# Reshaping a nanobody interface with the toxin RelE

The target is the addiction module toxin RelE from Lactobacillaceae: MKRIDIKFKYAPIFNEYWEKYGLTQADKKNLQNQIKDYVIHLPINNHGKKLPGSILEGTGGAYKFRFASKKDNQGKSGSYRTIYIAITHDNLYFVAIYAKSEKSNLSKAERNALKATVKRLRRK

The starting binder is a nanobody (VHH): QVQLVESGGGVVQPGRSLRLSCAASGFTLSNGNMGWYRQAPGKQRELVARITPFGGGTNYADSVKGRFTISRDNSKNTMYLQMNSLKPEDTAVYYCAAALDLIDNKDNYYWGQGTQVTVSS

Computed backbone of the complex, before any changes:
């Protein structure tokens, strides 16, 4: 099995909300592993998509990735949406996380912020 | 020609309220992370409140939770800080700061000139 070297970067606000939701470093490792596992086991006919989650239309490289936390000692888990930007196929920048219960769809302002951020991150 | 201009500072007695405004020009305030910072004499500038365009999330310094509220009005391209139950330790120059995008990096921030808030009897 070929080793995939993906660089994961996190905006400070992403980390702040990660902690606010009670998510741990083990959960963050699990998030990373899920992405690596997808890339390693990429289906042949995946319409050319090489990264997990839903492509956010009109952003030029932002993805919404659903993340479920592991059950706690009371059997509860959370369901979250993470937003990341693919700077390159192996360099991902996580910019936002929100609980599924708090938000269902992105606003136009949110999509515009992502578009501006993608454009900034990809400039040389 | 990106510019942030604070207003609404002043001198008030303890227990009173002030509302700060931050008007943005040359960019769309809602495209990036934004917040209020403050700096008391002889101290480092510290985060007071942050709002992200994404997820509707807000964060506050522990010292202001329950007393201060950050908000924005996208139609006026303006951010606000409602400061209730003011204390002498809230005395500082208050700065608004905003990024043009979701990158929360100091090198990516634009800063206003600051507005003085003084809380004394």
């Amino acid at each position: 099995m070929k080793r995939i070297d993906i660089k994961f970067k996190y905006a400070p606000i992403f980390n702040e909300y990660w902690e606010k939701y009670g998510l741990t470093q083990a959960d963050k490792k699990n998030l990373q592993n899920q992405i690596k596992d997808y890339v390693i086991h990429l289906p042949i006919n995946n319409h050319g998509k090489k990264l997990p989650g839903s492509i956010l239309e009109g952003t030029g490289g932002a993805y919404k990735f659903r993340f479920a936390s592991k059950k706690d000692n009371q059997g509860k888990s959370g369901s979250y949406r993470t937003i990341y930007i693919a700077i390159t196929h192996d360099n991902l920048y996580f910019v936002a996380i929100y609980a599924k219960s708090e938000k269902s769809n992105l606003s136009k302002a949110e999509r515009n912020a992502l578009k501006a951020t993608v454009k900034r991150l990809r400039r040389k | 020609q990106v510019q942030l201009v604070e207003s609404g500072g002043g001198v008030v007695q303890p227990g009173r309220s002030l509302r700060l405004s931050c008007a943005a020009s040359g960019f769309t305030l809602s495209n990036g992370n934004m917040g209020w910072y403050r700096q008391a004499p002889g101290k480092q500038r510290e985060l007071v409140a942050r709002i992200t365009p994404f997820g509707g999330g807000t964060n506050y310094a522990d010292s202001v939770k329950g007393r201060f509220t950050i908000s924005r009005d996208n139609s006026k391209n303006t951010m606000y800080l409602q400061m209730n139950s003011l204390k002498p330790e809230d005395t500082a120059v208050y700065y608004c700061a905003a990024a043009l995008d979701l990158i929360d990096n100091k090198d990516n921030y634009y800063w206003g000139q600051g507005t003085q808030v003084t809380v004394s009897s």

The site spans two helical stretches of RelE, one bearing Ile13, Glu16, Tyr17 and Tyr21, the other Glu110, Ala113, Leu114, Thr117 and Arg120. Strand residues, including Ile83, Tyr93, Val95 and Ala96, add hydrophobic surface.

Initially, the nanobody's CDR2 places Phe54 in a largely nonpolar pocket, while Arg50 pairs with target Glu16. In CDR3, Leu102 and Ile103 cover hydrophobic surface, and Asp101 pairs with target Arg120.

All structures and outcomes here are computed predictions, not measurements. Numbering is sequential along each chain, without an antibody scheme. Each mutant is made from, and compared with, the best design so far, called the parent.

## 1. Positions 54, 55 and 101

Phe54→Tyr, Gly55→Ser and Asp101→Asn together score far below the parent. The mutant cannot be placed reliably on RelE, so any explanation rests on the old contacts. Tyrosine may bring an unwelcome hydroxyl into the pocket, serine may disturb the backbone hydrogen bond from Gly55 to target Glu110, and asparagine lacks the charge to pair with target Arg120.

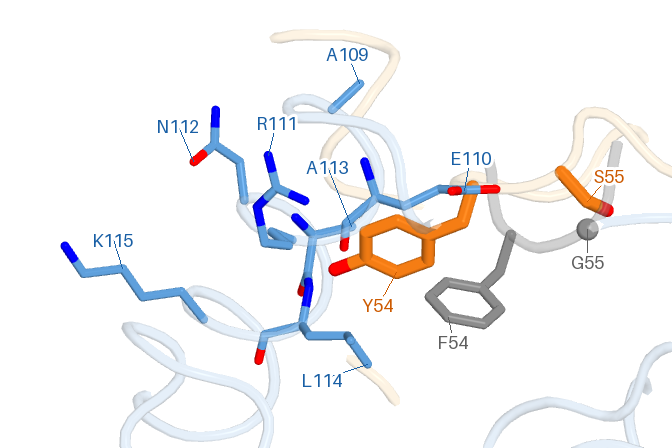
Phe54→Tyr and Gly55→Ser are overlaid on the parent's pose, with old side chains gray, new ones orange, and target residues such as Glu110 and Leu114 blue. Dashes in these pictures mark polar contacts in a single prediction; the discussion ignores those that don't recur across predictions.

## 2. Positions 54 and 108

Combining Phe54→Trp with Asn108→Asp is expected to enhance affinity. The larger ring keeps the pocket contacts with target Ile83, Ala96, Tyr98, Leu106, Glu110 and Leu114, and also reaches Ile13 and Tyr17. In CDR3, Asp108 turns a hydrogen bond with target Arg120 into a salt bridge. These gains plausibly outweigh a lost hydrogen bond between binder Asn59 and target Glu16. Both substitutions carry forward.

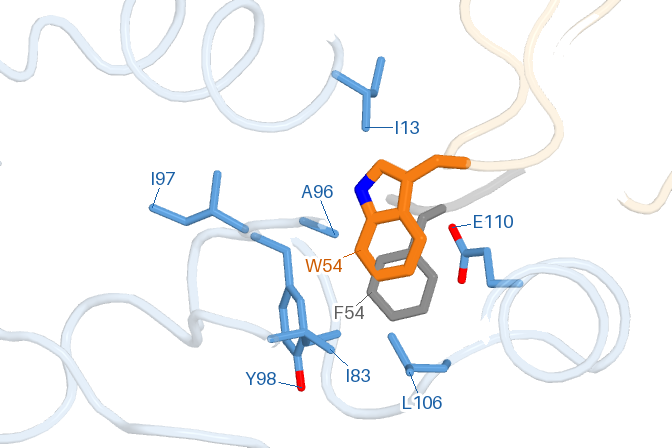
Phe54→Trp is shown among target Ile13, Ile83, Ala96, Tyr98 and Leu106.

## 3. Positions 54 and 100

With Trp54→Tyr and Leu100→Gln, the modelled interaction gets weaker. Gln100 in CDR3 gains a hydrogen bond to target Arg120, but Tyr54 retains only target Ala96, Leu106 and Glu110, and binder Gly55 loses its backbone bond. New contacts elsewhere apparently cannot make up for a poorly filled pocket.

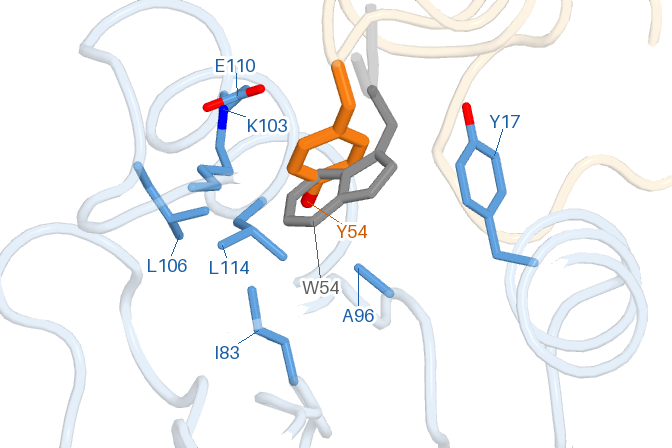
Trp54→Tyr appears with target Tyr17, Ile83, Ala96, Leu106 and Glu110.

## 4. Positions 50 and 55

The mutant carrying Arg50→Met and Gly55→Thr scores far below the parent, and its placement is uncertain. Methionine cannot keep the salt bridge to target Glu16. Threonine adds a branched side chain where the binder's backbone approaches target Glu110. Either change could unsettle CDR2.

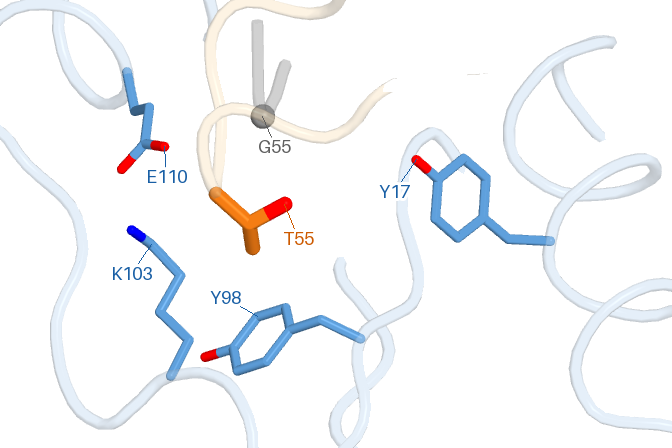
Gly55→Thr is drawn with target Tyr17, Tyr98, Lys103 and Glu110.

## 5. Positions 31 and 54

Asn31→Thr plus Trp54→Phe is expected to reduce affinity. In CDR1, Asn31 rests against target Asn112 and Ala116, whereas threonine only grazes that helix. Phenylalanine gives up target Ile13, Tyr17 and Tyr98. Looser packing may explain the decline, despite new CDR2 hydrogen bonds to target Glu16 and Tyr17.

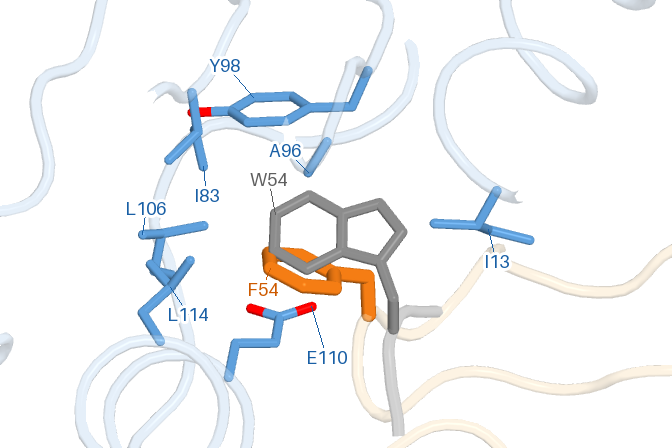
Trp54→Phe is shown amid target Ile13, Ile83, Tyr98 and Leu114.

## 6. Positions 50, 52 and 104

Arg50→Asn, Thr52→Val and Asp104→Ile yield a mutant that scores far below the parent. No dependable binding geometry emerges. Binder Thr52 and Asp104 only brush target Ile13 and Pro12, respectively, in the parent, so the clearest suspect is Asn50, which is short and has no charge to offer target Glu16.

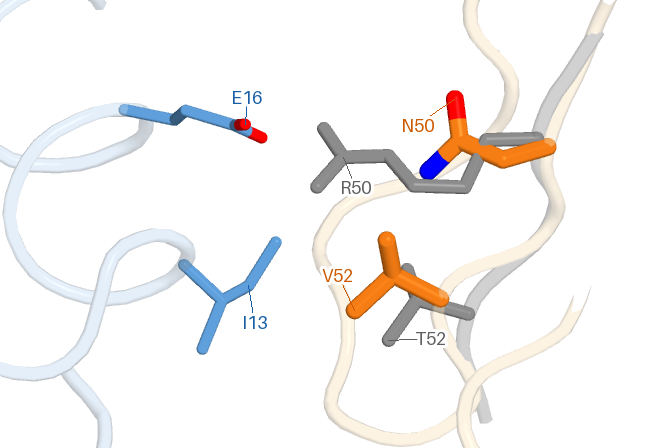
Thr52→Val and Arg50→Asn are superimposed on the parent's pose beside target Ile13 and Glu16.

## 7. Positions 50 and 103

Pairing Arg50→Tyr with Ile103→Phe is expected to reduce affinity sharply, and leaves the complex poorly defined. The charge facing target Glu16 is removed again. In addition, a rigid aromatic ring may not fit where binder Ile103 nestles against target Tyr93, Thr117, Arg120 and Leu121.

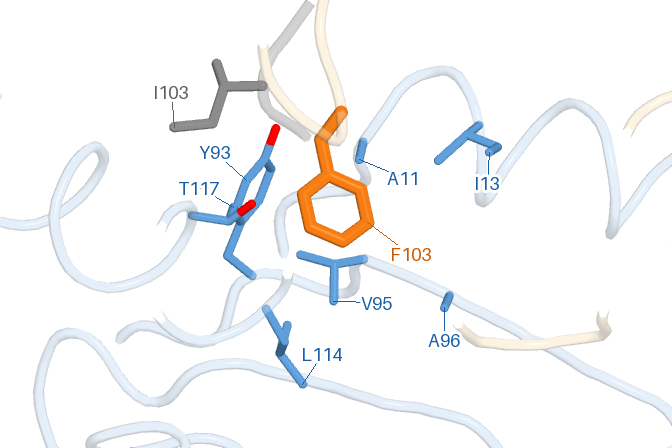
Ile103→Phe appears with target Ala11, Tyr93, Val95 and Thr117.

## 8. Positions 50, 53 and 102

After Arg50→Lys, Pro53→Leu and Leu102→Phe, the modelled interaction gets much weaker. Lysine keeps the positive charge yet finds no lasting partner, suggesting that arginine's reach and forked tip matter. Leu53 meets target Ala109 and Glu110, and Phe102 adds target Ala96 and Leu114. However, the binder's backbone hydrogen bonds to target Glu110 and Thr117 both disappear, perhaps because the extra bulk displaces the loops.

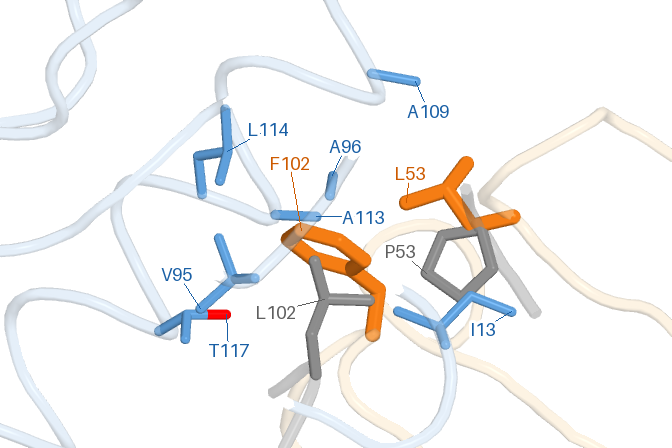
Leu102→Phe and Pro53→Leu are drawn with target Val95, Ala109, Ala113 and Thr117.

## 9. Positions 101 and 108

Asp101→Glu with Asp108→Glu scores far below the parent. Both aspartates form salt bridges with target Arg120, and glutamate preserves their charge while adding a methylene group. Spacing may therefore matter at one or both positions, though the predicted complex is too uncertain to show how.

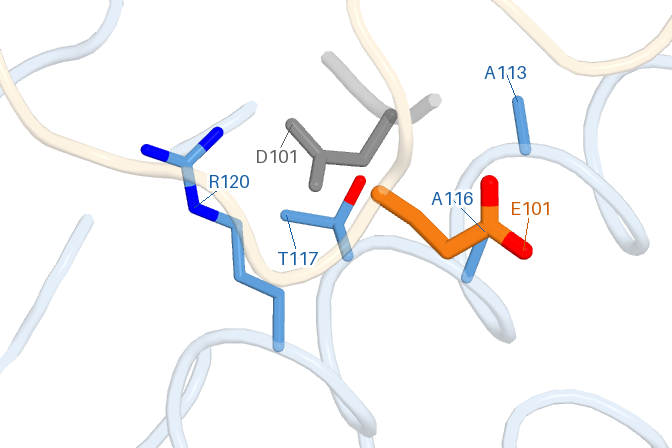
Asp101→Glu is overlaid on the parent's pose near target Ala116, Thr117 and Arg120.

## 10. Positions 54, 57 and 103

With Trp54→Phe, Gly57→Arg and Ile103→Val, the modelled interaction gets stronger. Gly57 has no consistent partner, but arginine lies along target Tyr17 and hydrogen-bonds to Tyr21 and the backbone of Ile97. Its long stem suits an aromatic surface, and its tip offers several hydrogen-bond donors.

Binder Phe54 and Val103 each touch less of RelE than their predecessors, and Asp108 loses its salt bridge. Arg57 is thus the likeliest source of the gain, although it is not tested alone. All three substitutions enter the new parent.

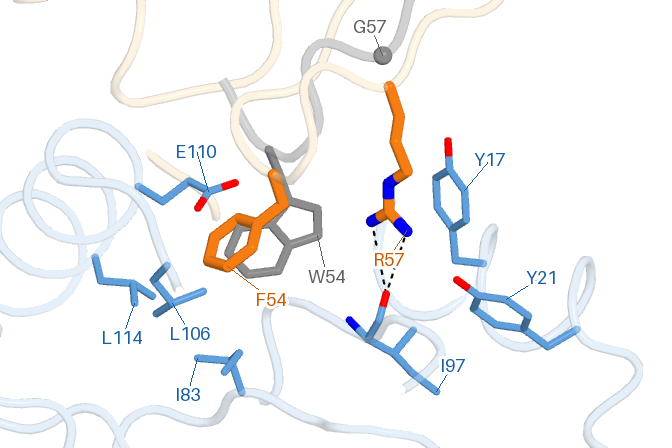
Trp54→Phe and Gly57→Arg are shown with target Tyr17, Tyr21, Ile83 and Ile97.

## 11. Positions 31 and 53

Asn31→Thr and Pro53→Val leave predicted affinity about the same. Thr31 keeps target Ala116 but lets go of Ala113, while Val53 sits more firmly against target Glu110. Binder Asn59 also gains a hydrogen bond to target Tyr17. These small shifts seem to cancel, and the parent is retained.

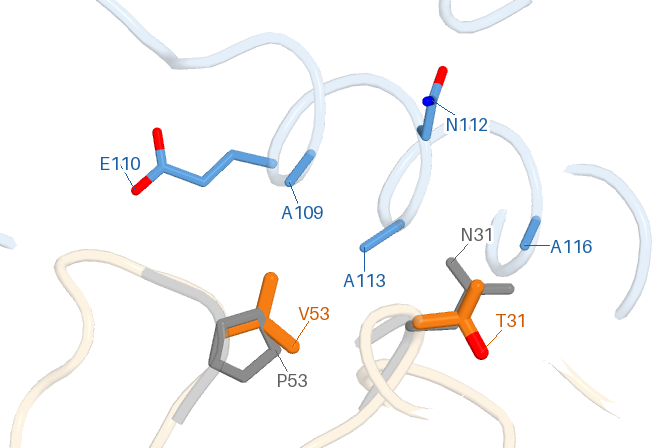
Asn31→Thr and Pro53→Val appear beside target Glu110, Ala113 and Ala116.

## 12. Positions 31, 103 and 105

The combination of Asn31→Thr, Val103→Ile and Asn105→Thr scores below the parent. Thr31 merely skims RelE, and binder Leu100 loses contact with target Arg120. Yet Ile103 adds packing against target Thr117 and Arg120, and binder Asp108 recovers its salt bridge. CDR3 position 105 has no stable target contact before or after. The contacts do not clearly explain this result.

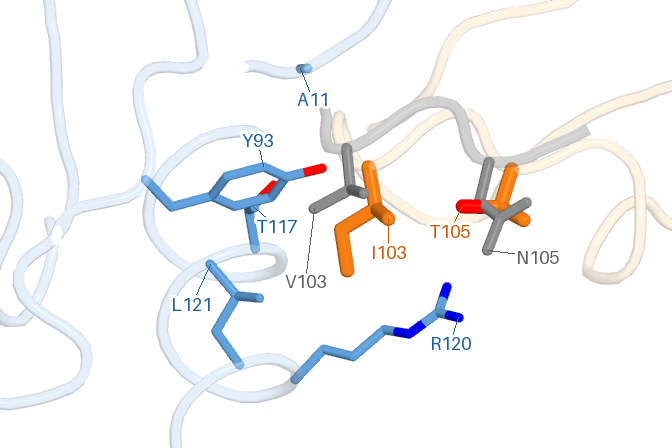
Val103→Ile and Asn105→Thr are drawn with target Tyr93, Thr117, Arg120 and Leu121.

## 13. Positions 31, 53 and 103

Asn31→Thr, Pro53→Val and Val103→Ile score about level with the parent, which stays in place. Ile103 adds contact with target Thr117, but mutant 11, identical except for its valine there, fares similarly. Either branched residue appears acceptable. This hints that Asn105→Thr contributes to the decline in mutant 12, although that mutant also lacks Val53.

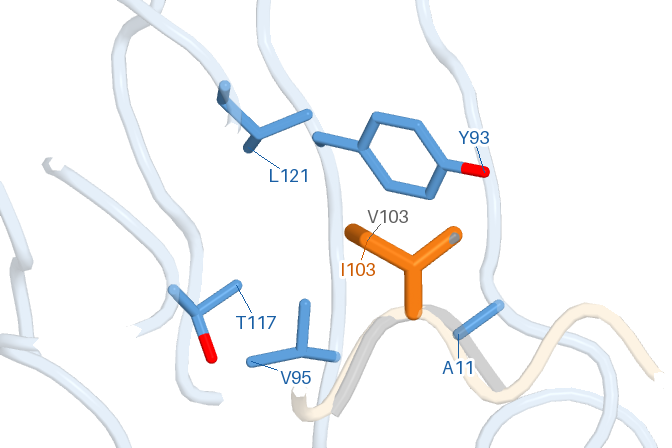
Val103→Ile is shown among target Ala11, Tyr93, Val95, Thr117 and Leu121.

## 14. Positions 57, 100 and 108

Arg57→Gly, Leu100→Gly and Asp108→Thr are expected to reduce affinity greatly. Gly57 forfeits the hydrogen bonds to target Tyr21 and Ile97 and hardly reaches Tyr17. Gly100 loses the packing against target Arg120 and may loosen CDR3, while position 108 remains unengaged. The result supports a role for Arg57 without separating it from that of Leu100.

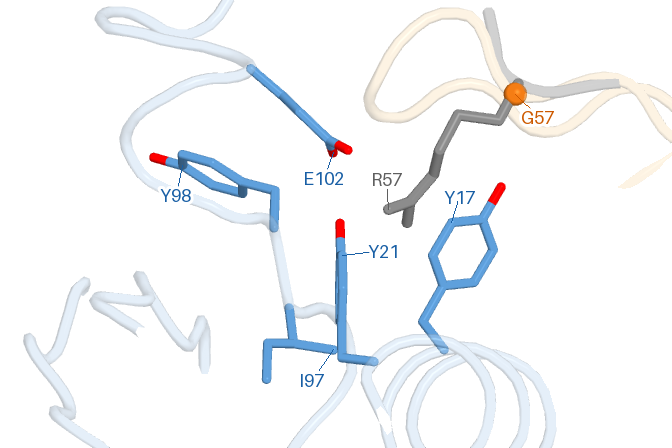
Arg57→Gly appears with target Tyr17, Tyr21 and Ile97.

## 15. Positions 104 and 108

Asp104→Ser together with Asp108→Glu scores above the parent, and both are kept. Asp104 lightly touches target Pro12 and Ile13, serine brushes only Pro12, and neither acid at binder position 108 holds a target contact. Binder Val103, however, gains packing against target Ala11 and Thr117. The benefit may be indirect, arising from how CDR3 settles.

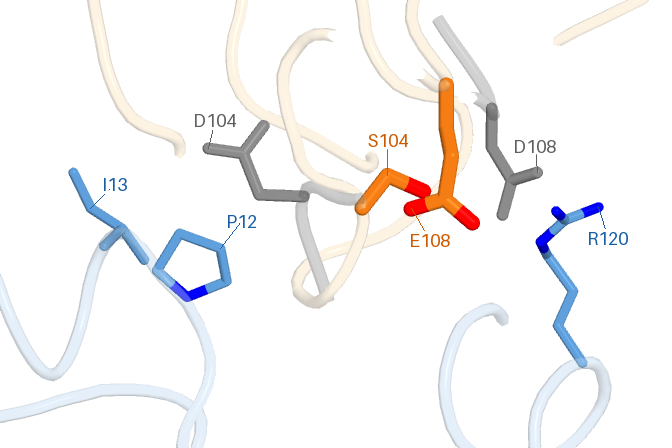
Asp104→Ser and Asp108→Glu are drawn with target Pro12, Ile13 and Arg120.

## The resulting design

Mutant 15 is the best overall and scores far above the starting nanobody. Its net substitutions are Gly57→Arg, Ile103→Val, Asp104→Ser and Asn108→Glu, with position 54 back at phenylalanine.

Its sequence is: QVQLVESGGGVVQPGRSLRLSCAASGFTLSNGNMGWYRQAPGKQRELVARITPFGGRTNYADSVKGRFTISRDNSKNTMYLQMNSLKPEDTAVYYCAAALDLVSNKDEYYWGQGTQVTVSS

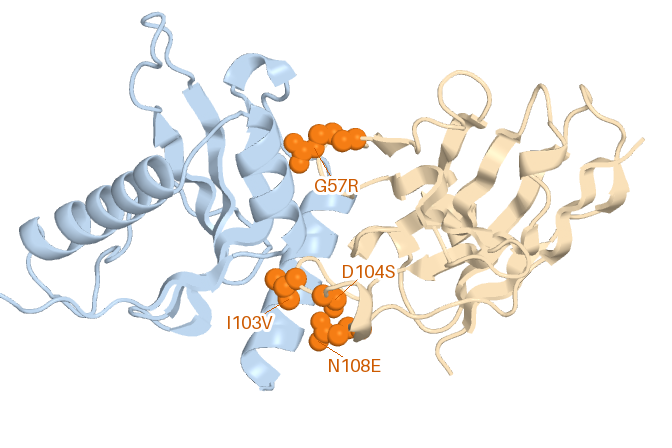
The final complex shows RelE in pale blue and the nanobody in pale orange, with side chains that differ from the start as orange spheres.

## What RelE wants from a binder

In CDR2, the predictions favor phenylalanine or tryptophan at position 54, filling the pocket lined by target Ile83, Ala96, Leu106 and Leu114. Around it they favor Arg50 opposite target Glu16, Gly55 with its backbone bonded to target Glu110, and Arg57 reaching target Tyr17, Tyr21 and Ile97.

In CDR3, they favor Leu100 and the short acid Asp101 against target Arg120, Leu102 with its backbone bonded to target Thr117, and valine or isoleucine at 103 beside target Tyr93 and Leu121. Binder Ser104 and Glu108 are favored as a pair, despite little direct contact.

The predictions argue against replacing binder Arg50, Gly55 or Asp101, even with similar residues. They also disfavor tyrosine at 54, phenylalanine at 102 or 103, and stripping 57 and 100 to glycine. Each warning comes from mutants with several substitutions, so the blame on any single position remains an inference.